# Fitting a nanobody to PTS transporter subunit EIIB

How can a binder grip a surface that mixes greasy side chains, charged groups and polar backbone? Covering hydrophobic atoms is generally favorable, but every polar group taken out of water needs a new partner. Here the surface belongs to the PTS transporter subunit EIIB from Agathobaculum, and the binder is a nanobody.

Target sequence: MQLSEAGVAGCAAAMLAAVGGRDNVLSIGSCMTRLRLCLRDSAAVDEAGLRAAGAAGVLRRADGEVHVVIGAGVHRLAREMEKLVQ

Starting nanobody: EVQLVESGGGLVQAGGSLRLFCAASGFTFSKSLMAWLRQAPGKRREWVADISPDGRIFYADSVKDRFTISRDNAKNTVSLQMNSLKPEDTAIYFCARFTAFETLDSDYSGVNPPYWGQGTQVTVSS

The two are predicted to dock like this:
């Protein structure tokens, strides 16, 4: 994923929409190459929308977290998403 | 150290009521979003309800109009009044704290995750 400032902001907005919007998000984190999301309703996740926004994969965890595989630049993407939910 | 201690669980007949309590310490409770989650055997942990620092409340559709979340910032407690209980409400119920979003340049995994306690068992018999 290429991360110019304008591209990261657009990517963050698309990712947020694909996970059910700001009111669906309880927490946003990142680790290595993954976004780590806690969501109110994980069934609202649009996996095709996440892939179209640049995600390489989506992992649904037994503890209820949803991990979105991004790659390099995931921490910057997470910060942009945080701005949109604040 | 963050601590969340749930209590109030038990065995109850369908149609009955229980009130769960969560005692919190080790963080600024009045600035945290507090939530209840639950996990039935063999299922993923699911969100039930949450209450923001400014009092905004959300409920899962499955519990709407039956459960009421509330918080007491003076006592650092969050509670869940559960009415009209059904067998499908049987689960371990966890109190959870969500903080302001944080990202570390090292591994974030597990460093500042949402926190939850050991849980309290609710069993609803039909």
């Amino acid at each position: 994923m290429q991360l110019s400032e304008a591209g990261v902001a657009g990517c963050a907005a698309a990712m947020l929409a694909a996970v059910g919007g700001r009111d669906n998000v309880l927490s946003i984190g990142s680790c290595m190459t993954r976004l780590r999301l806690c969501l109110r309703d994980s069934a609202a996740v649009d996996e095709a929308g996440l892939r179209a926004a640049g995600a390489a994969g989506v992992l649904r965890r037994a503890d209820g977290e949803v991990h979105v595989v991004i790659g390099a630049g995931v921490h910057r993407l997470a910060r942009e998403m945080e701005k949109l939910v604040q | 150290e963050v601590q969340l201690v749930e209590s109030g669980g038990g065995l109850v007949q369908a149609g009955g009521s229980l009130r769960l309590f969560c005692a919190a310490s080790g963080f600024t409770f009045s600035k945290s979003l507090m939530a209840w989650l639950r996990q039935a055997p063999g299922k993923r942990r699911e969100w039930v309800a949450d209450i923001s620092p400014d009092g905004r409340i959300f409920y899962a559709d499955s519990v709407k109009d039956r459960f009421t979340i509330s918080r007491d910032n003076a006592k650092n407690t969050v509670s869940l009044q559960m009415n009209s209980l059904k067998p499908e409400d049987t689960a371990i119920y966890f109190c959870a704290r969500f903080t302001a979003f944080e990202t570390l340049d090292s591994d974030y995994s597990g460093v500042n995750p949402p926190y939850w306690g050991q849980g309290t068992q609710v069993t609803v018999s039909s």

All structures and binding effects below are predicted by computation, not measured. Residues are numbered sequentially along each chain, without an antibody scheme. Each step mutates the baseline, the best nanobody so far, and mutations carry forward only when they improve it.

## CDR3 and the target's strands

Q: Binder F98, in the CDR3 loop, rests against target L26 and C38. What does F98R do?

A: The variant is a poorer predicted binder, with no reliable pose. Arginine probably brings an unpaired charge to a hydrophobic patch.

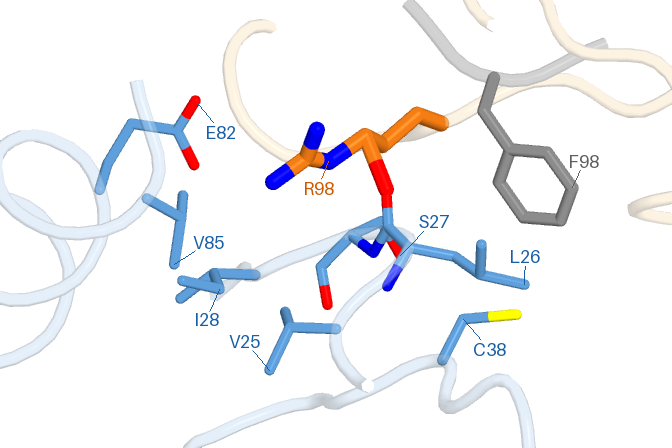
F98R near target L26 and C38, with the old side chain gray, the new one orange and target residues blue. Dashes in these pictures mark polar contacts in a single prediction; some don't hold up in repeat predictions, and the text doesn't count them.

Q: Binder T103 grazes target R79 and E82. How does T103D fare?

A: It gives a poorer predicted binder that cannot be placed with confidence. Aspartate could pair with the arginine, but repulsion from the glutamate or the loss of threonine's shape may matter more.

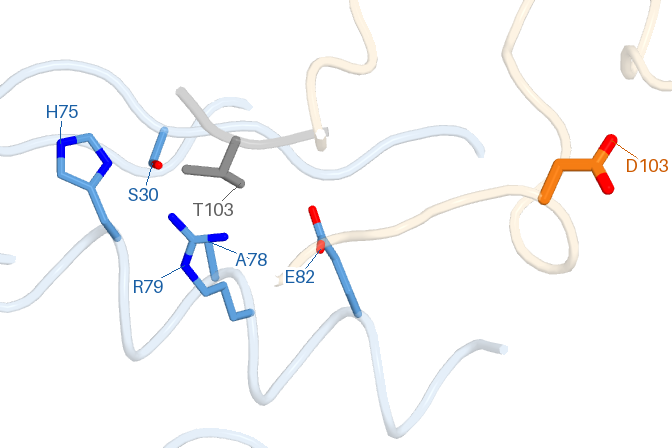
T103D laid onto the earlier pose, near target R79 and E82.

Q: Binder S109 hydrogen-bonds to target R36. What follows from S109D?

A: The result is a poorer predicted binder. Its pose is uncertain, so contacts offer no explanation. A nearby opposite charge does not guarantee a useful salt bridge.

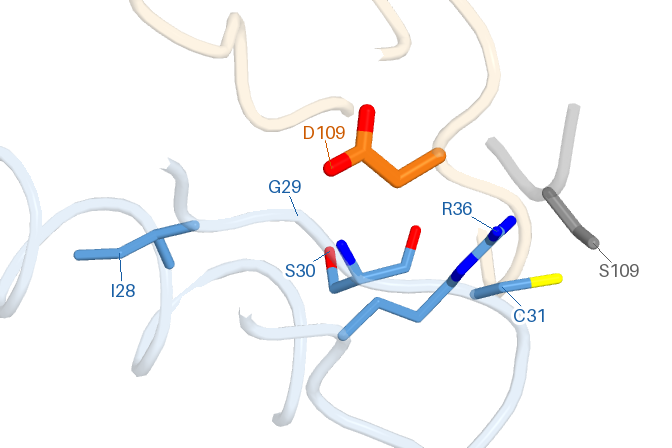
S109D laid onto the earlier pose, near target S30 and R36.

Q: Binder F101 lies against target L26, S27, I28, E82 and V85, while binder S109 bonds to target R36. What about F101S+S109D?

A: This is a poorer predicted binder, again without a dependable pose. Removing the ring plausibly costs hydrophobic contact, but S109D is unfavorable alone, so the share due to F101S is unknown.

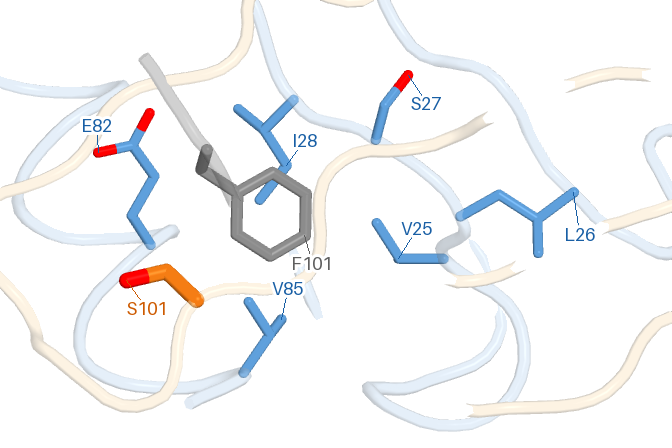
F101S laid onto the earlier pose, near target L26, I28 and V85.

Q: Binder D107 brushes target C31 and M32, and binder G110 has no consistent partner. What does D107N+G110Y do?

A: The pair makes a better predicted binder and joins the baseline. Binder N107 holds no lasting contact, Y110 meets target G29, and framework R44 gains contact with target A62. A ring may fit well over glycine's exposed backbone, though neither mutation is tested alone.

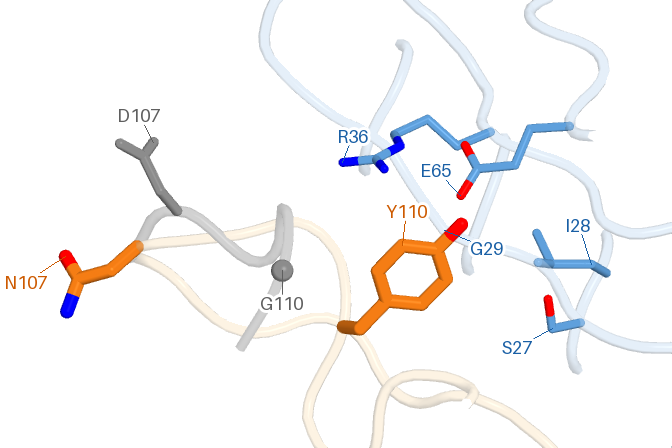
D107N+G110Y near target G29 and R36, with the old binder laid onto the new pose.

Q: Binder T99 has no stable contact with the target. What is the effect of T99W?

A: A poorer predicted binder results. The tryptophan only skims target L26, binder L33 loses its contact with that leucine, and binder Y108 reaches target R79. The bulky ring may disturb its neighbors while burying little itself.

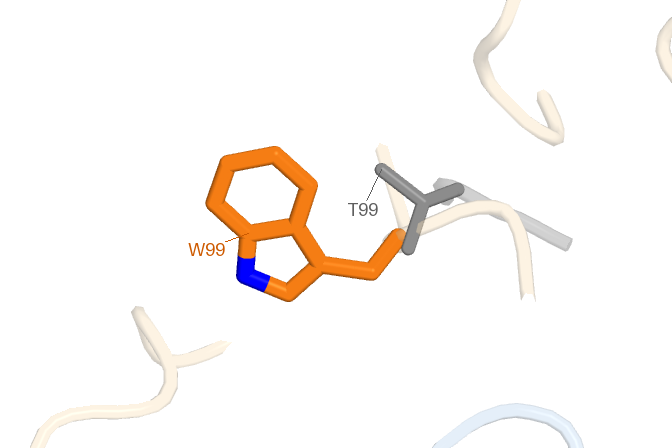
T99W, with no target residue close enough to draw.

Q: Binder E102 makes glancing contact with target I28 and E82. How does E102Y fare?

A: It is a far better predicted binder and becomes the baseline. The pose shifts: binder Y102 lies against target I28 and G29 and forms backbone-to-backbone hydrogen bonds with target I28 and S30. Binder T99 and A100 gain backbone bonds to target S27 and I28, respectively. Binder D50 gains contact with target L26, while binder F101 leaves target Q86.

Glutamate has the same backbone atoms, so the side chain presumably acts indirectly. A ring settling on the target strand may draw the loop into register with it.

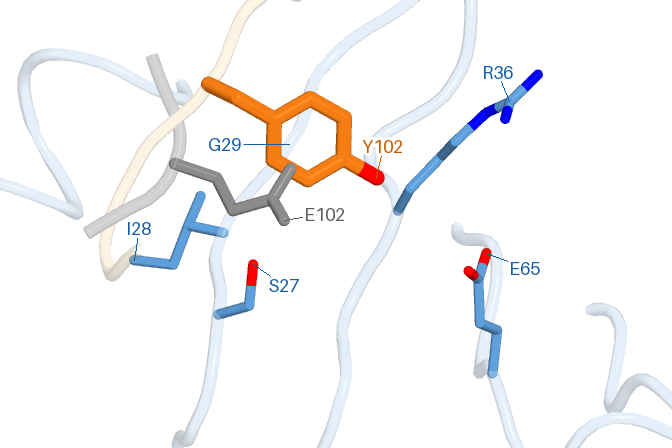
E102Y near target I28, G29 and R36, with the old binder laid onto the new pose.

## Between strand and helix

Q: Binder F101 now sits between target I28 and the target's helical A78, R79 and E82. What does F101L change?

A: Predicted binding is about the same, so F101 stays. Leucine touches the same residues, suggesting that hydrophobic bulk matters more here than aromaticity. Binder L33 and T99 lose their contacts with target L26 and S27 at little apparent cost.

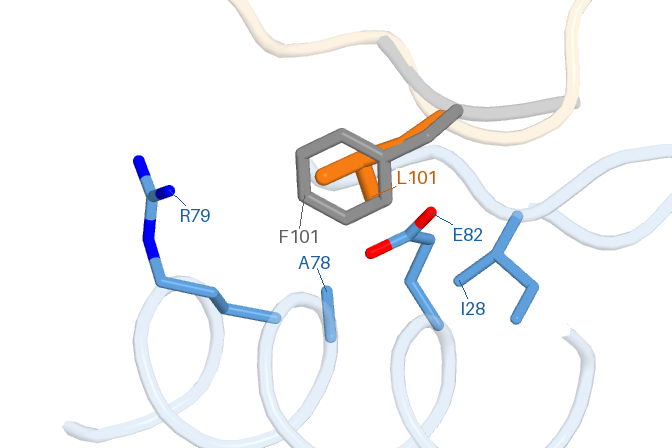
F101L beside target I28, A78, R79 and E82.

Q: Binder Y102 covers target I28 and G29 and pairs with the backbone of target I28 and S30. What happens with Y102N?

A: The variant is a poorer predicted binder. The pose moves, and asparagine merely brushes target E82. Binder W47 and D50 leave target L26, and binder T99 loses its bond to target S27. This supports the idea that the ring holds the backbone pairing in place.

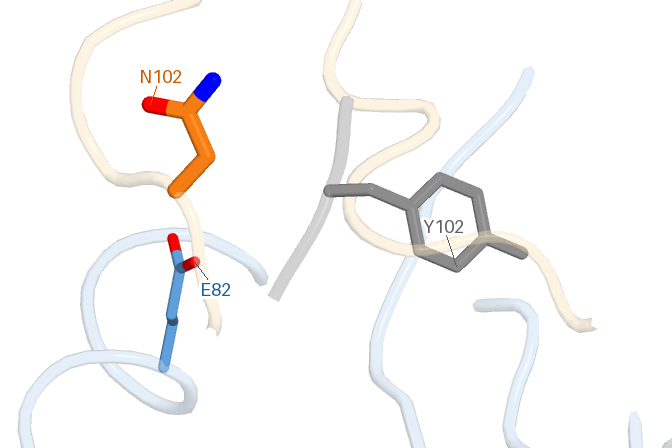
Y102N near target E82, with the old binder laid onto the new pose.

## CDR2 and target R40

Q: Binder D50 touches target L26 and forms a salt bridge with target R40. What does D50E do?

A: It yields a far poorer predicted binder with no trustworthy pose. The charge is unchanged, so the extra methylene probably misplaces the carboxylate or crowds the site.

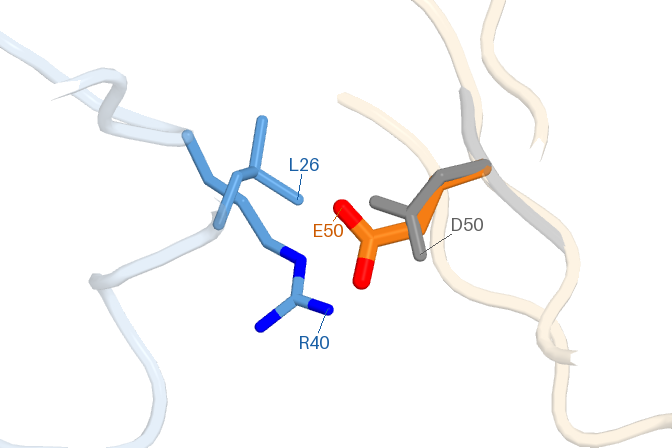
D50E laid onto the earlier pose, beside target L26 and R40.

Q: Binder F58 leans on target R40. How does F58E fare?

A: This too is a far poorer predicted binder, and its placement is uncertain. An aromatic face can suit arginine's flat, charged end, and another acid alongside binder D50 apparently cannot replace it.

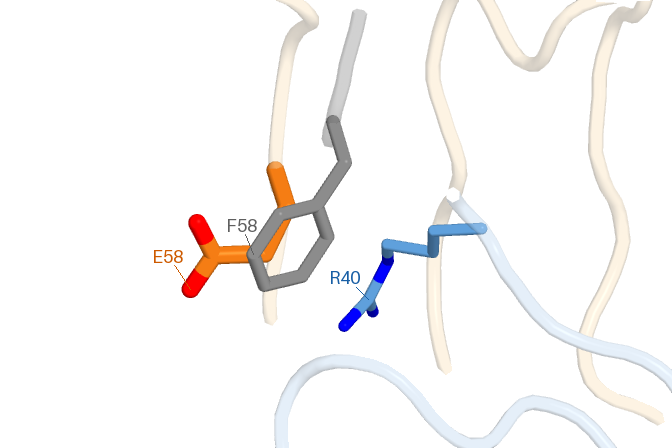
F58E beside target R40.

## Along the CDR3 backbone

Q: Binder A100 shares a backbone hydrogen bond with target I28. What follows from A100P?

A: Proline makes a better predicted binder and enters the baseline. The bond persists, since proline lacks an amide hydrogen but can still accept through its carbonyl. No new contact explains the gain; the ring may hold the loop near its bound shape.

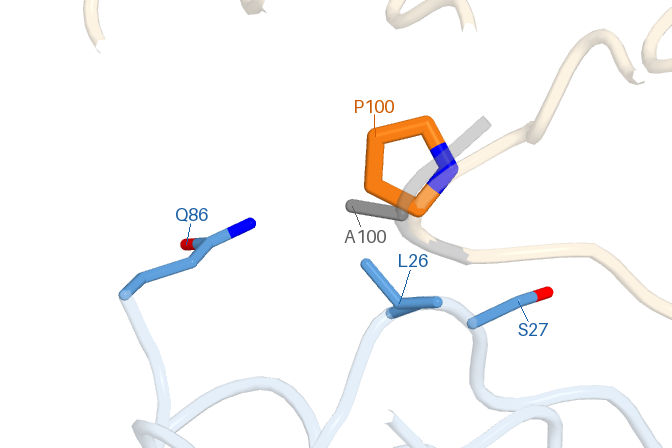
A100P near target L26, S27 and Q86.

Q: Binder T103 now hydrogen-bonds to target S30. What does T103N do?

A: It is a poorer predicted binder. Asparagine finds no lasting partner, and the bonds from binder T99 to target S27 and binder Y102 to target R36 disappear. Since aspartate also fares poorly in the earlier pose, threonine's branched shape and hydroxyl may suit this loop.

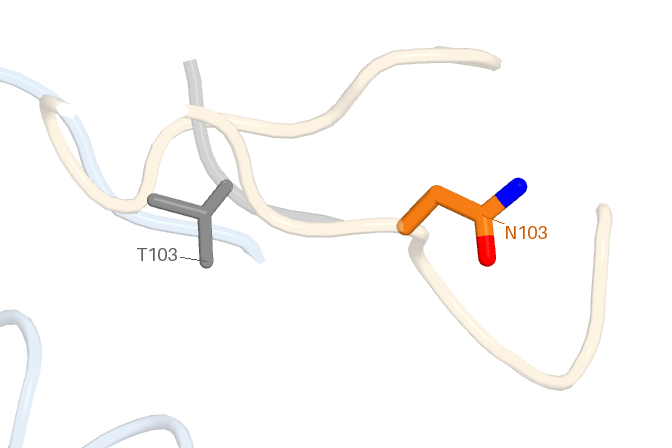
T103N, with the old binder laid onto the new pose and no target residue close enough to draw.

Q: Binder L104 pairs with the backbone of target S30 and touches target C31. What about L104I?

A: The variant is a comparable predicted binder, and L104 stays. Isoleucine keeps both interactions, although framework Q39 loses its bond to target A62. The position seems to tolerate either branching pattern.

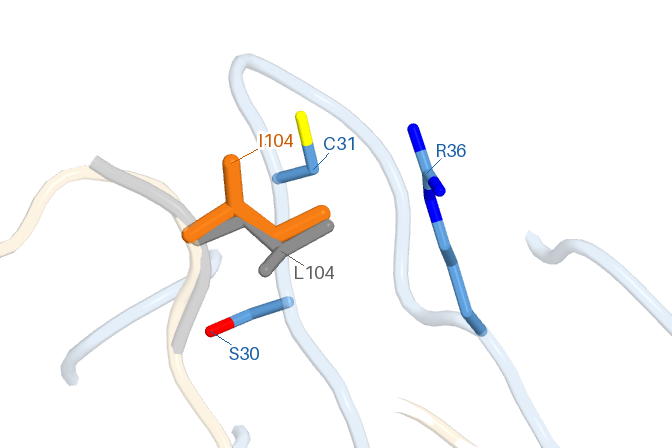
L104I near target S30, C31 and R36.

Q: Neither binder N107 nor Y110 now contacts the target consistently. What does the reversal N107D+Y110G do?

A: Predicted binding hardly changes, so the baseline keeps N107 and Y110. Neither restored residue finds a steady partner. Binder D105 gains a bond to the backbone of target M32, while binder Y102 and T103 lose theirs to target R36 and S30, respectively. The pair's earlier benefit probably depends on the earlier pose.

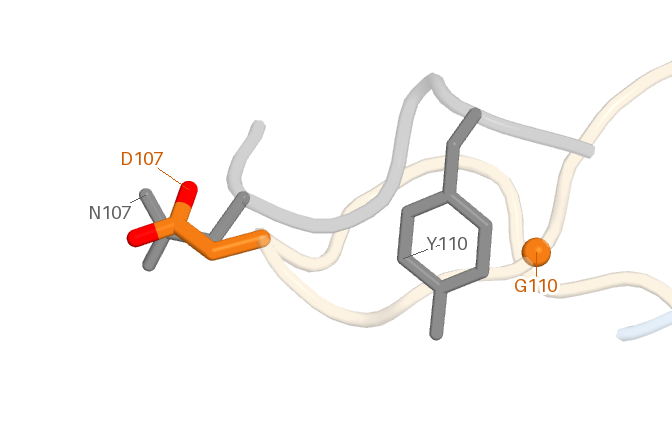
N107D+Y110G, with no target residue close enough to draw.

Q: Binder F98 covers target L26 and C38, and binder Y102 adds a hydrogen bond with target R36 to its strand contacts. How does F98L+Y102F fare?

A: Together they give a far poorer predicted binder. Binder L98 keeps target L26 but misses C38. Binder F102 touches target I28, G29 and R36 and retains the backbone bond to I28, but the bonds to target S30 and R36 are gone. The smaller side chain, the missing hydroxyl or both could be responsible.

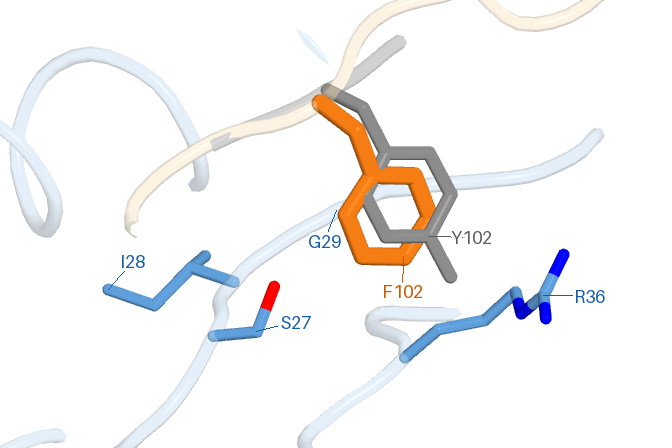
Y102F near target I28, G29 and R36.

Q: Binder F101 nestles against target I28, A78, R79 and E82. What does F101K do?

A: Lysine makes a poorer predicted binder and holds no stable contact, even with target E82. The pose shifts, bringing binder Y102 to that glutamate and binder Y110 to target G29. Binder T99 loses its backbone bond to target S27, and binder P100 and Y102 lose theirs to target I28. Given that leucine is tolerated, a hydrophobic anchor here likely keeps the loop aligned.

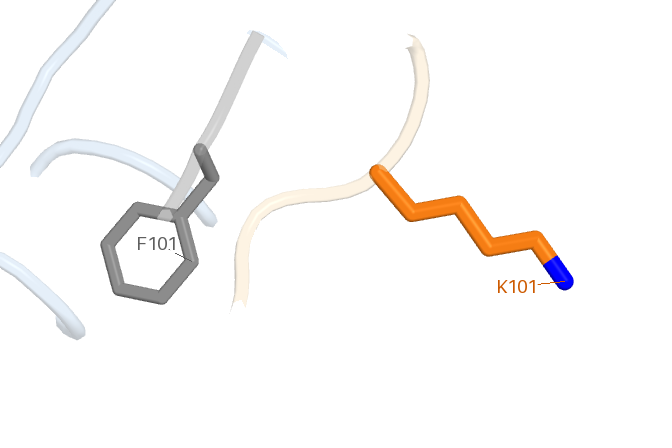
F101K, with the old binder laid onto the new pose and no target residue close enough to draw.

## The whole interface

The best design carries A100P+E102Y+D107N+G110Y. It is a far better predicted binder than the start, with a confidently modelled interface.

Final nanobody: EVQLVESGGGLVQAGGSLRLFCAASGFTFSKSLMAWLRQAPGKRREWVADISPDGRIFYADSVKDRFTISRDNAKNTVSLQMNSLKPEDTAIYFCARFTPFYTLDSNYSYVNPPYWGQGTQVTVSS

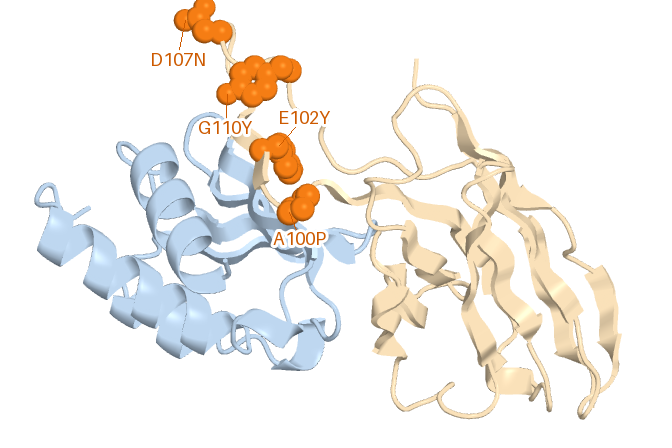
The final complex, with the target pale blue, the binder pale orange and side chains that differ from the start as orange spheres.

The predictions favor a CDR3 whose backbone, from position 99 to 104, bonds along target S27 to S30. Within that stretch they prefer proline at 100, phenylalanine or leucine at 101, tyrosine at 102, threonine at 103, and leucine or isoleucine at 104. Beside it, binder F98 covers target L26 and C38, while target R40 is best met by the binder's short acid D50 and aromatic F58. Framework Q39, R44, R45 and W116 contact the target loop at A62 and D63, though no step tests them.

The predictions disfavor positive charge at binder positions 98 and 101, tryptophan at 99, glutamate or asparagine at 102, and a longer acid at 50. They also argue against adding an acid at 58, 103 or 109 merely because a target arginine is nearby.